A methionine on a helix, with an arginine about one turn along, is the landmark of this site on a peptidoglycan binding-like domain-containing protein from Calothrix. An 85-residue minibinder meets it through helices 1 and 4. All the structures and outcomes here are computed predictions, not measurements.

Target sequence: MLTTAINVMPTLSIHSQGDAVMLLQKMLLYFGYLTCDRITGYYGSITDMAVRNFQTDQGLVSDGVVNDETWQSLIAKLPIPC

Starting binder: SSKLERFYENMRELLVRLLEDEENPEEEAAAAVEELREAGSAEEFERRLIAFFERHPGAADPEDREQLIAQFRRAWRKYREEELQ

Co-folded model of the target and the binder:
């Protein structure tokens, strides 16, 4: 269930690093918020800008903090598996 | 209230962070955003943003600078067009 998956996702922000940041960056690239190969595993200024743009487009608080609401919105945009 | 206004506020906050080693980062970021806000086209916006990074060479590494400029230009164009609709 998407809600259950969201509940286990870490909160990410500037300077976060690791696999969850790589997942975030892949999703942002897929949705067109990142360009080129910025799948670095490090949440720098480029990732922060991409997250803020996504949050703005979704009507979320645009603060560059990937919390449960932001994860929920990201996951909701993924294609439904068949 | 608009996505374009939120973009400018987000841009200002990011620029403050990039200018953290300078004496007056909030004032310089605000001035830069006001200059960028006056751009009449995406090309002019990009040109003004390039000039900002030339005035502040320590704000971003050259490779990050190029990608930040591209992301800001793309977002600005999108939100500007949405506002005009």
């Amino acid at each position: 269930m998407l809600t259950t998956a969201i509940n286990v996702m870490p909160t990410l922000s500037i300077h976060s690093q690791g696999d969850a940041v790589m997942l975030l960056q892949k999703m942002l690239l897929y949705f067109g918020y990142l360009t080129c190969d910025r799948i670095t595993g490090y949440y720098g200024s480029i990732t922060d800008m991409a997250v803020r743009n996504f949050q703005t487009d979704q009507g979320l608080v645009s603060d560059g903090v990937v919390n449960d609401e932001t994860w929920q919105s990201l996951i909701a945009k993924l294609p439904i598996p068949c | 209230s608009s996505k374009l206004e939120r973009f400018y506020e987000n841009m200002r906050e990011l620029l403050v962070r990039l200018l953290e080693d300078e004496e007056n980062p909030e004032e310089e970021a605000a001035a830069a955003v006001e200059e960028l806000r006056e751009a009449g086209s995406a090309e002019e916006f990009e040109r003004r943003l390039i000039a900002f990074f030339e005035r502040h060479p320590g704000a971003a590494d050259p490779e990050d600078r190029e990608q930040l400029i591209a992301q800001f230009r793309r977002a600005w164009r999108k939100y500007r067009e949405e506002e005009l609709q």

Each mutant is made from, and compared with, the best design so far, which I call the incumbent.

The first mutant is Asn10 to His, in binder helix 1, where the asparagine lies against target Arg52 and hydrogen bonds to it, Thr56 and Ser62. The predicted effect is strongly affinity-reducing. The binder can no longer be placed reliably, perhaps because a rigid ring cannot reproduce the amide's hydrogen-bond geometry.

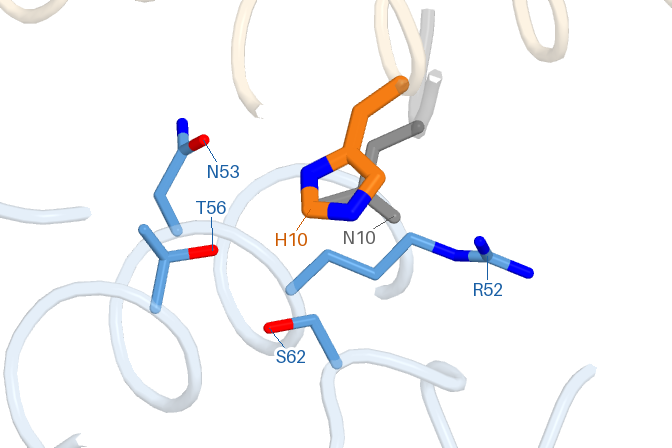
Binder Asn10 to His near target Arg52, Asn53, Thr56 and Ser62, with the old side chain gray, the new one orange and target residues blue. Dashes in these pictures mark polar contacts in a single prediction; only those that persist from model to model count as bonds in the text.

Arg77 to Lys changes a helix 4 residue that has no lasting contact with the target. Under this substitution, the interaction is predicted to be essentially unaffected. Lysine keeps the charge and also stays clear of the interface.

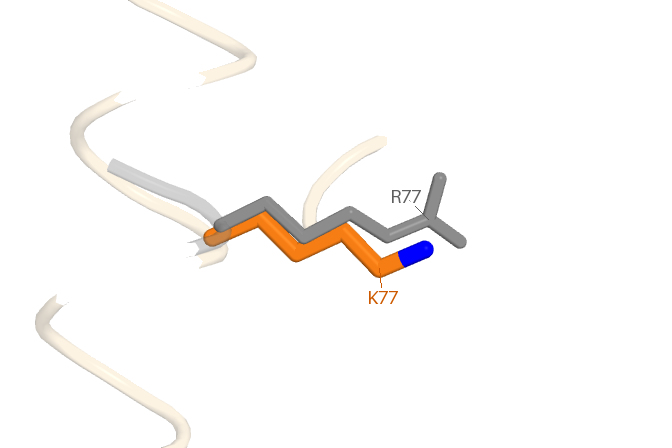
Binder Arg77 to Lys, with no target residue near enough to draw.

Gln71 to Leu, also in helix 4, replaces a side chain that rests on target Met49 and hydrogen bonds to the backbone of Tyr33 and Ile46. This makes for a worse predicted binder. Leucine touches only Ile46, while binder Arg17 leaves target Ile14 and binder Gln67 loses its bond to target Arg38. Hydrophobic contact apparently does not repay the lost backbone bonds.

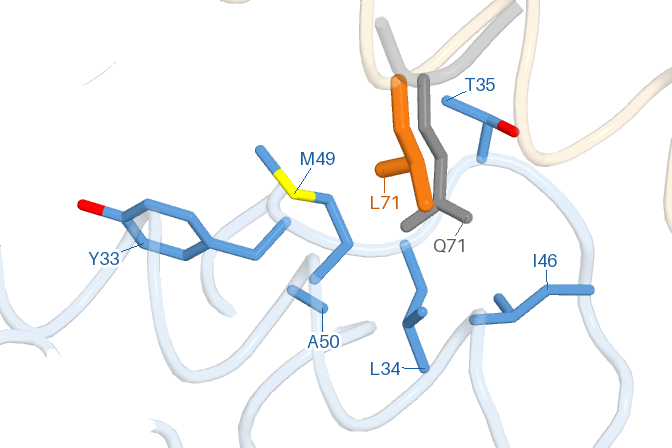
Binder Gln71 to Leu near target Tyr33, Ile46 and Met49.

Asn10 to Arg puts a long cation in place of the amide that links target Arg52, Thr56 and Ser62. Predicted binding drops sharply. No trustworthy complex emerges, and both the extra length and a positive charge beside Arg52 could be to blame.

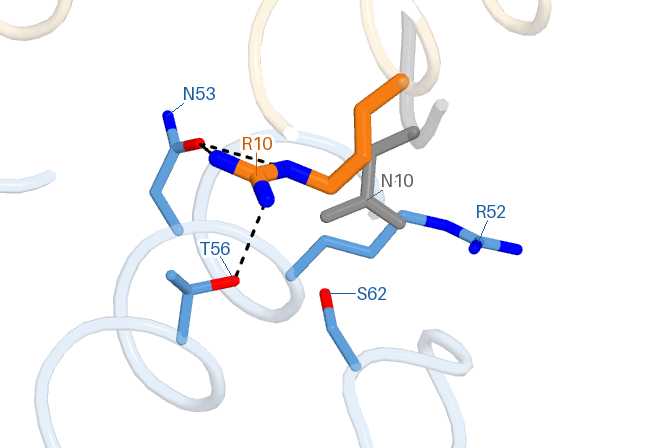
Binder Asn10 to Arg near target Arg52, Asn53, Thr56 and Ser62.

Asn10 to Thr offers those same partners a small hydroxyl side chain. This mutant's engagement with the target likely fades a great deal. Its placement is uncertain too, which suggests that being small and polar is not enough without asparagine's reach and shape.

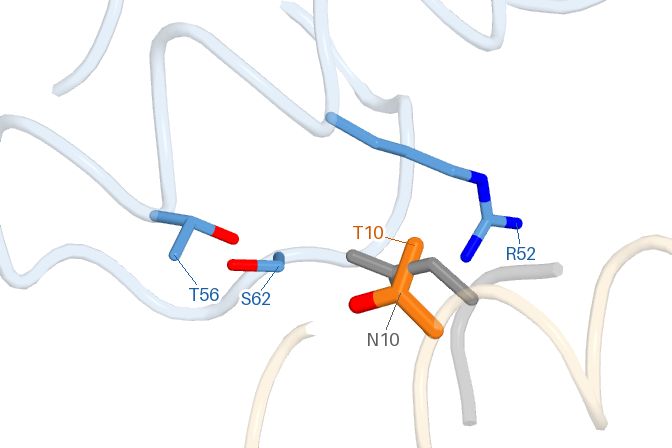
Binder Asn10 to Thr near target Arg52, Thr56 and Ser62.

Gln67 to Met alters a helix 4 residue that lies against target Arg38 and Ile46 and hydrogen bonds to Arg38 and the Thr35 backbone. The computed verdict is strongly affinity-reducing. There is no dependable model to inspect, but methionine lacks the polar tip that this target loop probably needs.

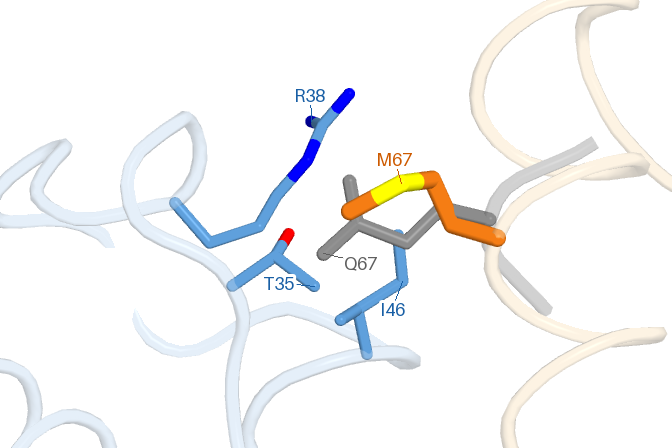
Binder Gln67 to Met near target Thr35, Arg38 and Ile46.

Phe72 to Tyr adds a hydroxyl to a helix 4 ring that sits on target Met49. The modelled interaction is about unchanged. Tyrosine still covers Met49, which gains binder Leu68 as a neighbour and loses Leu14. Binder Asp64 also lets go of target Ile46, and Gln67 of its bond to Arg38, so the contacts shuffle without a net benefit.

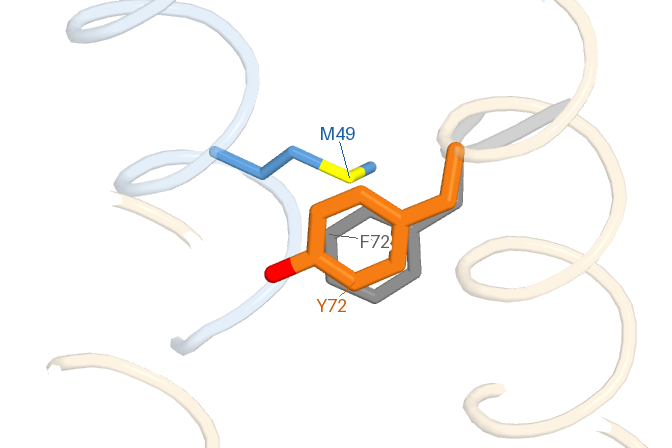
Binder Phe72 to Tyr beside target Met49.

Gln67 to Glu puts a charge on the side chain that contacts target Thr35, Arg38 and Ile46. The result is a better predicted binder, and it becomes the incumbent. Glutamate keeps the Thr35 backbone bond, adds one to the Thr35 side chain and rests against Cys36 and Ile46, though binder Leu68 leaves target Ser45. A carboxylate is a strong hydrogen-bond acceptor, which plausibly suits this loop. Nearby Arg38 may help, but this model shows no salt bridge from Glu67.

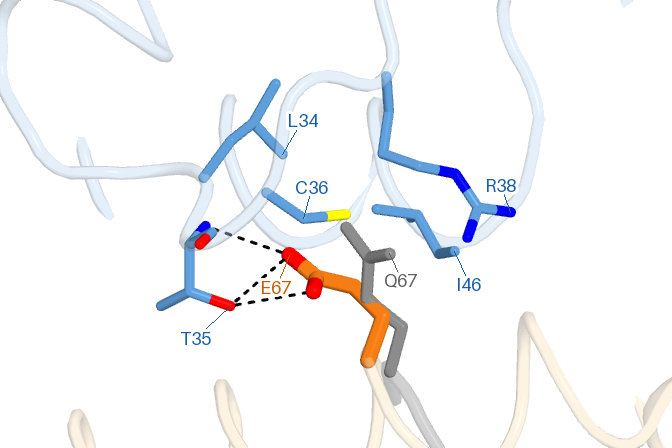
Binder Gln67 to Glu near target Thr35, Cys36, Arg38 and Ile46.

Asn10 to Tyr is tested on the new incumbent, where the asparagine hydrogen bonds to target Arg52 and Ser62. Expected binding falls steeply. As with histidine, arginine and threonine, no convincing arrangement is found, so the likely common cause is loss of asparagine's particular fit.

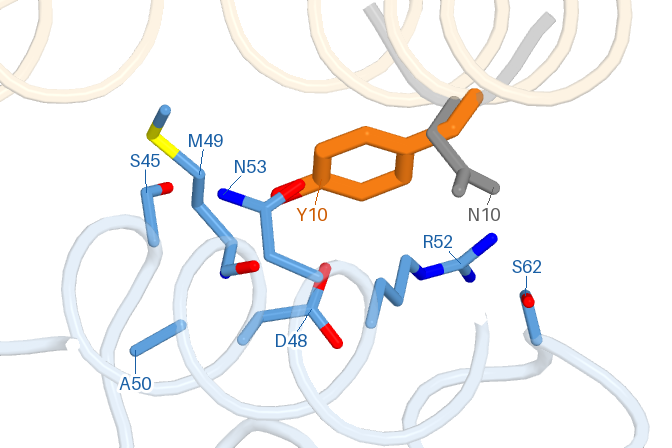
Binder Asn10 to Tyr near target Met49, Arg52, Asn53 and Ser62.

Arg77 to Lys comes up again, with the arginine still making no regular target contact. Predicted engagement remains steady. Lysine again finds no partner, so the choice between these two seems to matter little.

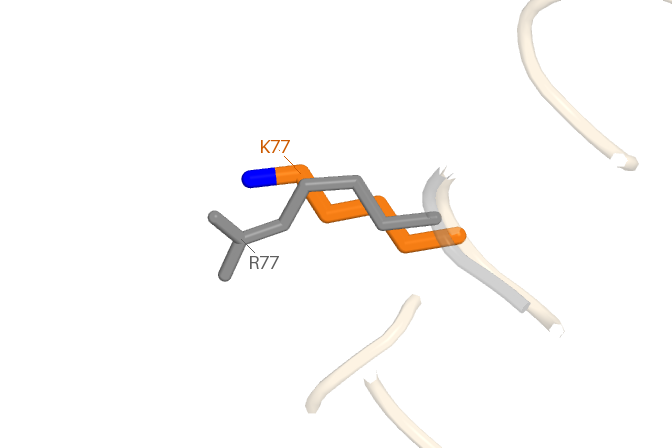
Binder Arg77 to Lys, with no target residue within drawing range.

Ala60 to Leu enlarges a binder loop residue that has no consistent contact with the target. The prediction is roughly affinity-neutral. Leucine just grazes target Ser45, probably too lightly to matter. Binder Gln71 gains bonds to the backbone of target Ile46 and Ala50, but these bring no clear advantage, and the alanine stays.

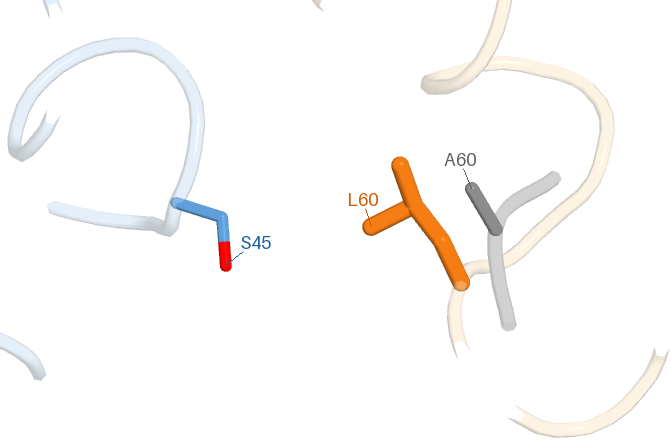
Binder Ala60 to Leu beside target Ser45.

Arg6 to Ile changes a helix 1 residue lying against target Thr56 and Ser62. The interaction is predicted to be favoured, and this mutant takes over as incumbent. Isoleucine keeps only the Thr56 contact, and at the other end of the site binder Glu63 forms a salt bridge with target Arg38. A compact hydrophobic group may suit threonine's methyl better than a flexible cation that had no charged partner.

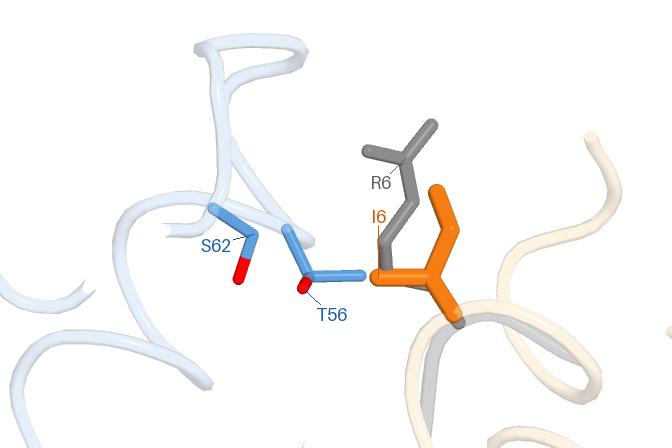
Binder Arg6 to Ile near target Thr56 and Ser62.

Phe72 to Asn swaps the ring on target Met49 for a small amide. The models call this a better binder, so it is carried forward. Asn72 hardly reaches Met49, and binder Leu68 and Gln71 leave it too. Instead, binder Asn10 meets Met49, Leu68 regains target Ser45 and Gln71 bonds to the Ile46 backbone. Since tyrosine here changed little, my inference is that removing aromatic bulk lets the helices settle differently.

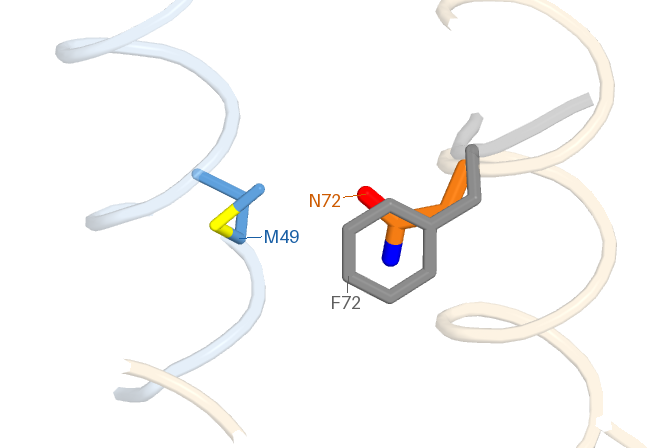
Binder Phe72 to Asn beside target Met49.

Ala75 to Leu adds bulk to a helix 4 residue that only brushes target Asn53. Predicted binding goes down by a large margin. Leucine does press against Asn53, and binder Glu67 and Gln71 bond to the backbone of target Thr35 and Tyr33, respectively. However, the Asn10, Leu68 and Gln71 contacts that arrived with Asn72 all vanish. The larger side chain probably wedges the binder out of that arrangement.

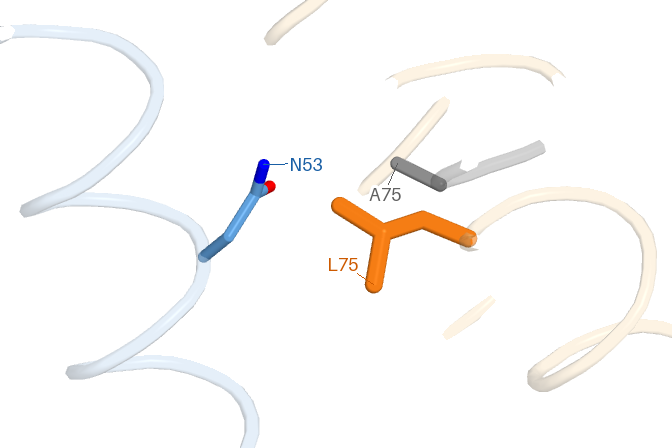
Binder Ala75 to Leu beside target Asn53.

Asp64 to Tyr replaces a helix 4 residue that forms a salt bridge with target Arg38 and touches Ile46. Engagement likely stays about level, and the incumbent stands. Tyrosine lies across Arg38, Ser45 and Ile46 and hydrogen bonds to the backbone of the latter two, while binder Glu67 picks up a salt bridge to Arg38. It looks like an even trade.

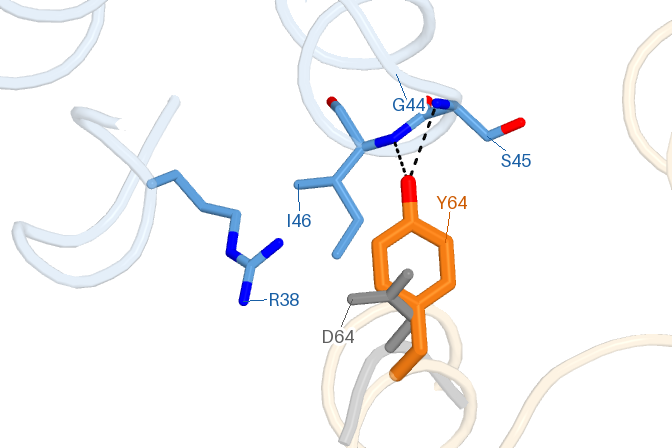
Binder Asp64 to Tyr near target Arg38, Ser45 and Ile46.

Glu13 to Ser, in helix 1, shortens the side chain that forms a salt bridge with target Arg52. The computed outcome is close to affinity-neutral, and the substitution is not kept. Serine scarcely contacts Arg52, so the bridge seems to contribute little, as is common for ion pairs exposed to water.

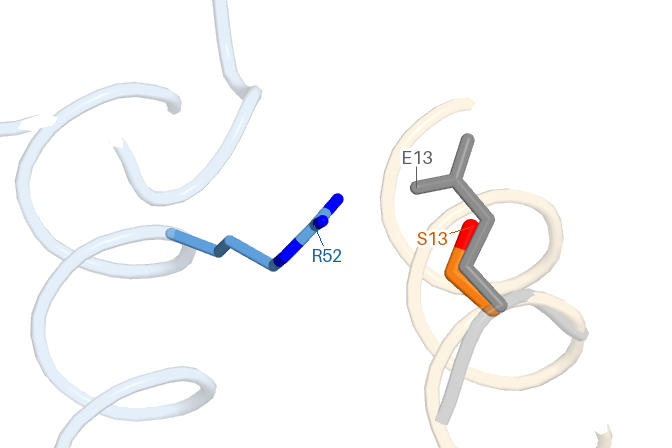
Binder Glu13 to Ser beside target Arg52.

Phe7 to Ile changes a helix 1 residue that sat on target Met49 at the start but only skims Asn53 in the incumbent. The interaction is predicted to be disfavoured. Isoleucine skims Asn53 as well, so direct contacts do not explain the loss. Binder Glu67 shifts from target Arg38 to Thr35, Leu68 moves from Ser45 to Met49, and Asn10 leaves Met49. The ring may help hold the binder's helices in position.

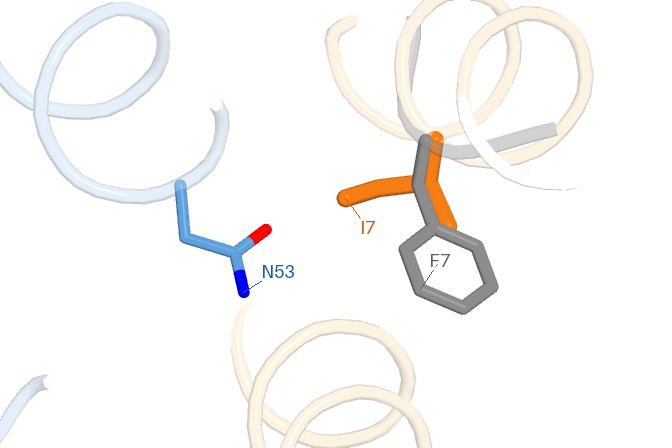
Binder Phe7 to Ile beside target Asn53.

The best design overall combines Gln67 to Glu, Arg6 to Ile and Phe72 to Asn. It is predicted to bind far better than the starting design, with a confidently modelled interface.

Final binder: SSKLEIFYENMRELLVRLLEDEENPEEEAAAAVEELREAGSAEEFERRLIAFFERHPGAADPEDREELIAQNRRAWRKYREEELQ

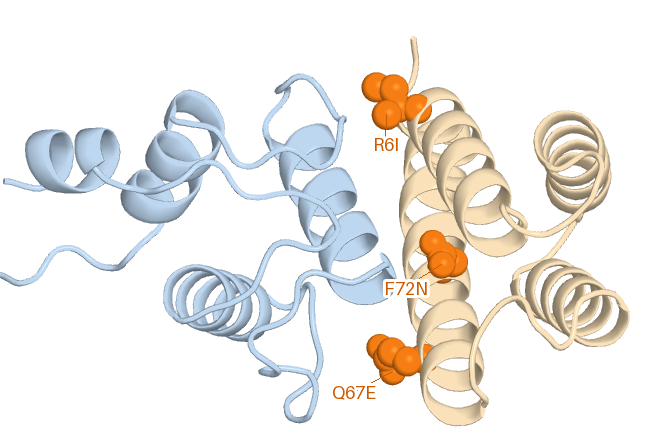
The final complex, with the target pale blue, the binder pale orange and side chains that differ from the start as orange spheres.

For this target, the predictions favour asparagine at binder position 10 above all, resting on target Met49 and Arg52 and hydrogen bonding to Arg52 and Ser62. They also favour a compact hydrophobe at 6 against target Thr56, glutamate at 67 near target Arg38 and Ile46, and glutamine at 71 for bonding to the target backbone. Binder 72 does better with a small amide than a ring, 75 with alanine than leucine, and 7 with phenylalanine than isoleucine.

Other contacts persist but are untested: binder Leu14 on target Met49, Leu68 on Ser45 and Ile46, Lys3 on Thr56, Arg17 with Asp48, and Lys78 and Tyr79 with Asp57. Binder positions 13, 60, 64 and 77 tolerate the substitutions tried. The predictions argue against replacing Asn10, putting hydrophobic side chains at 67 or 71, and adding bulk at 75 opposite target Asn53.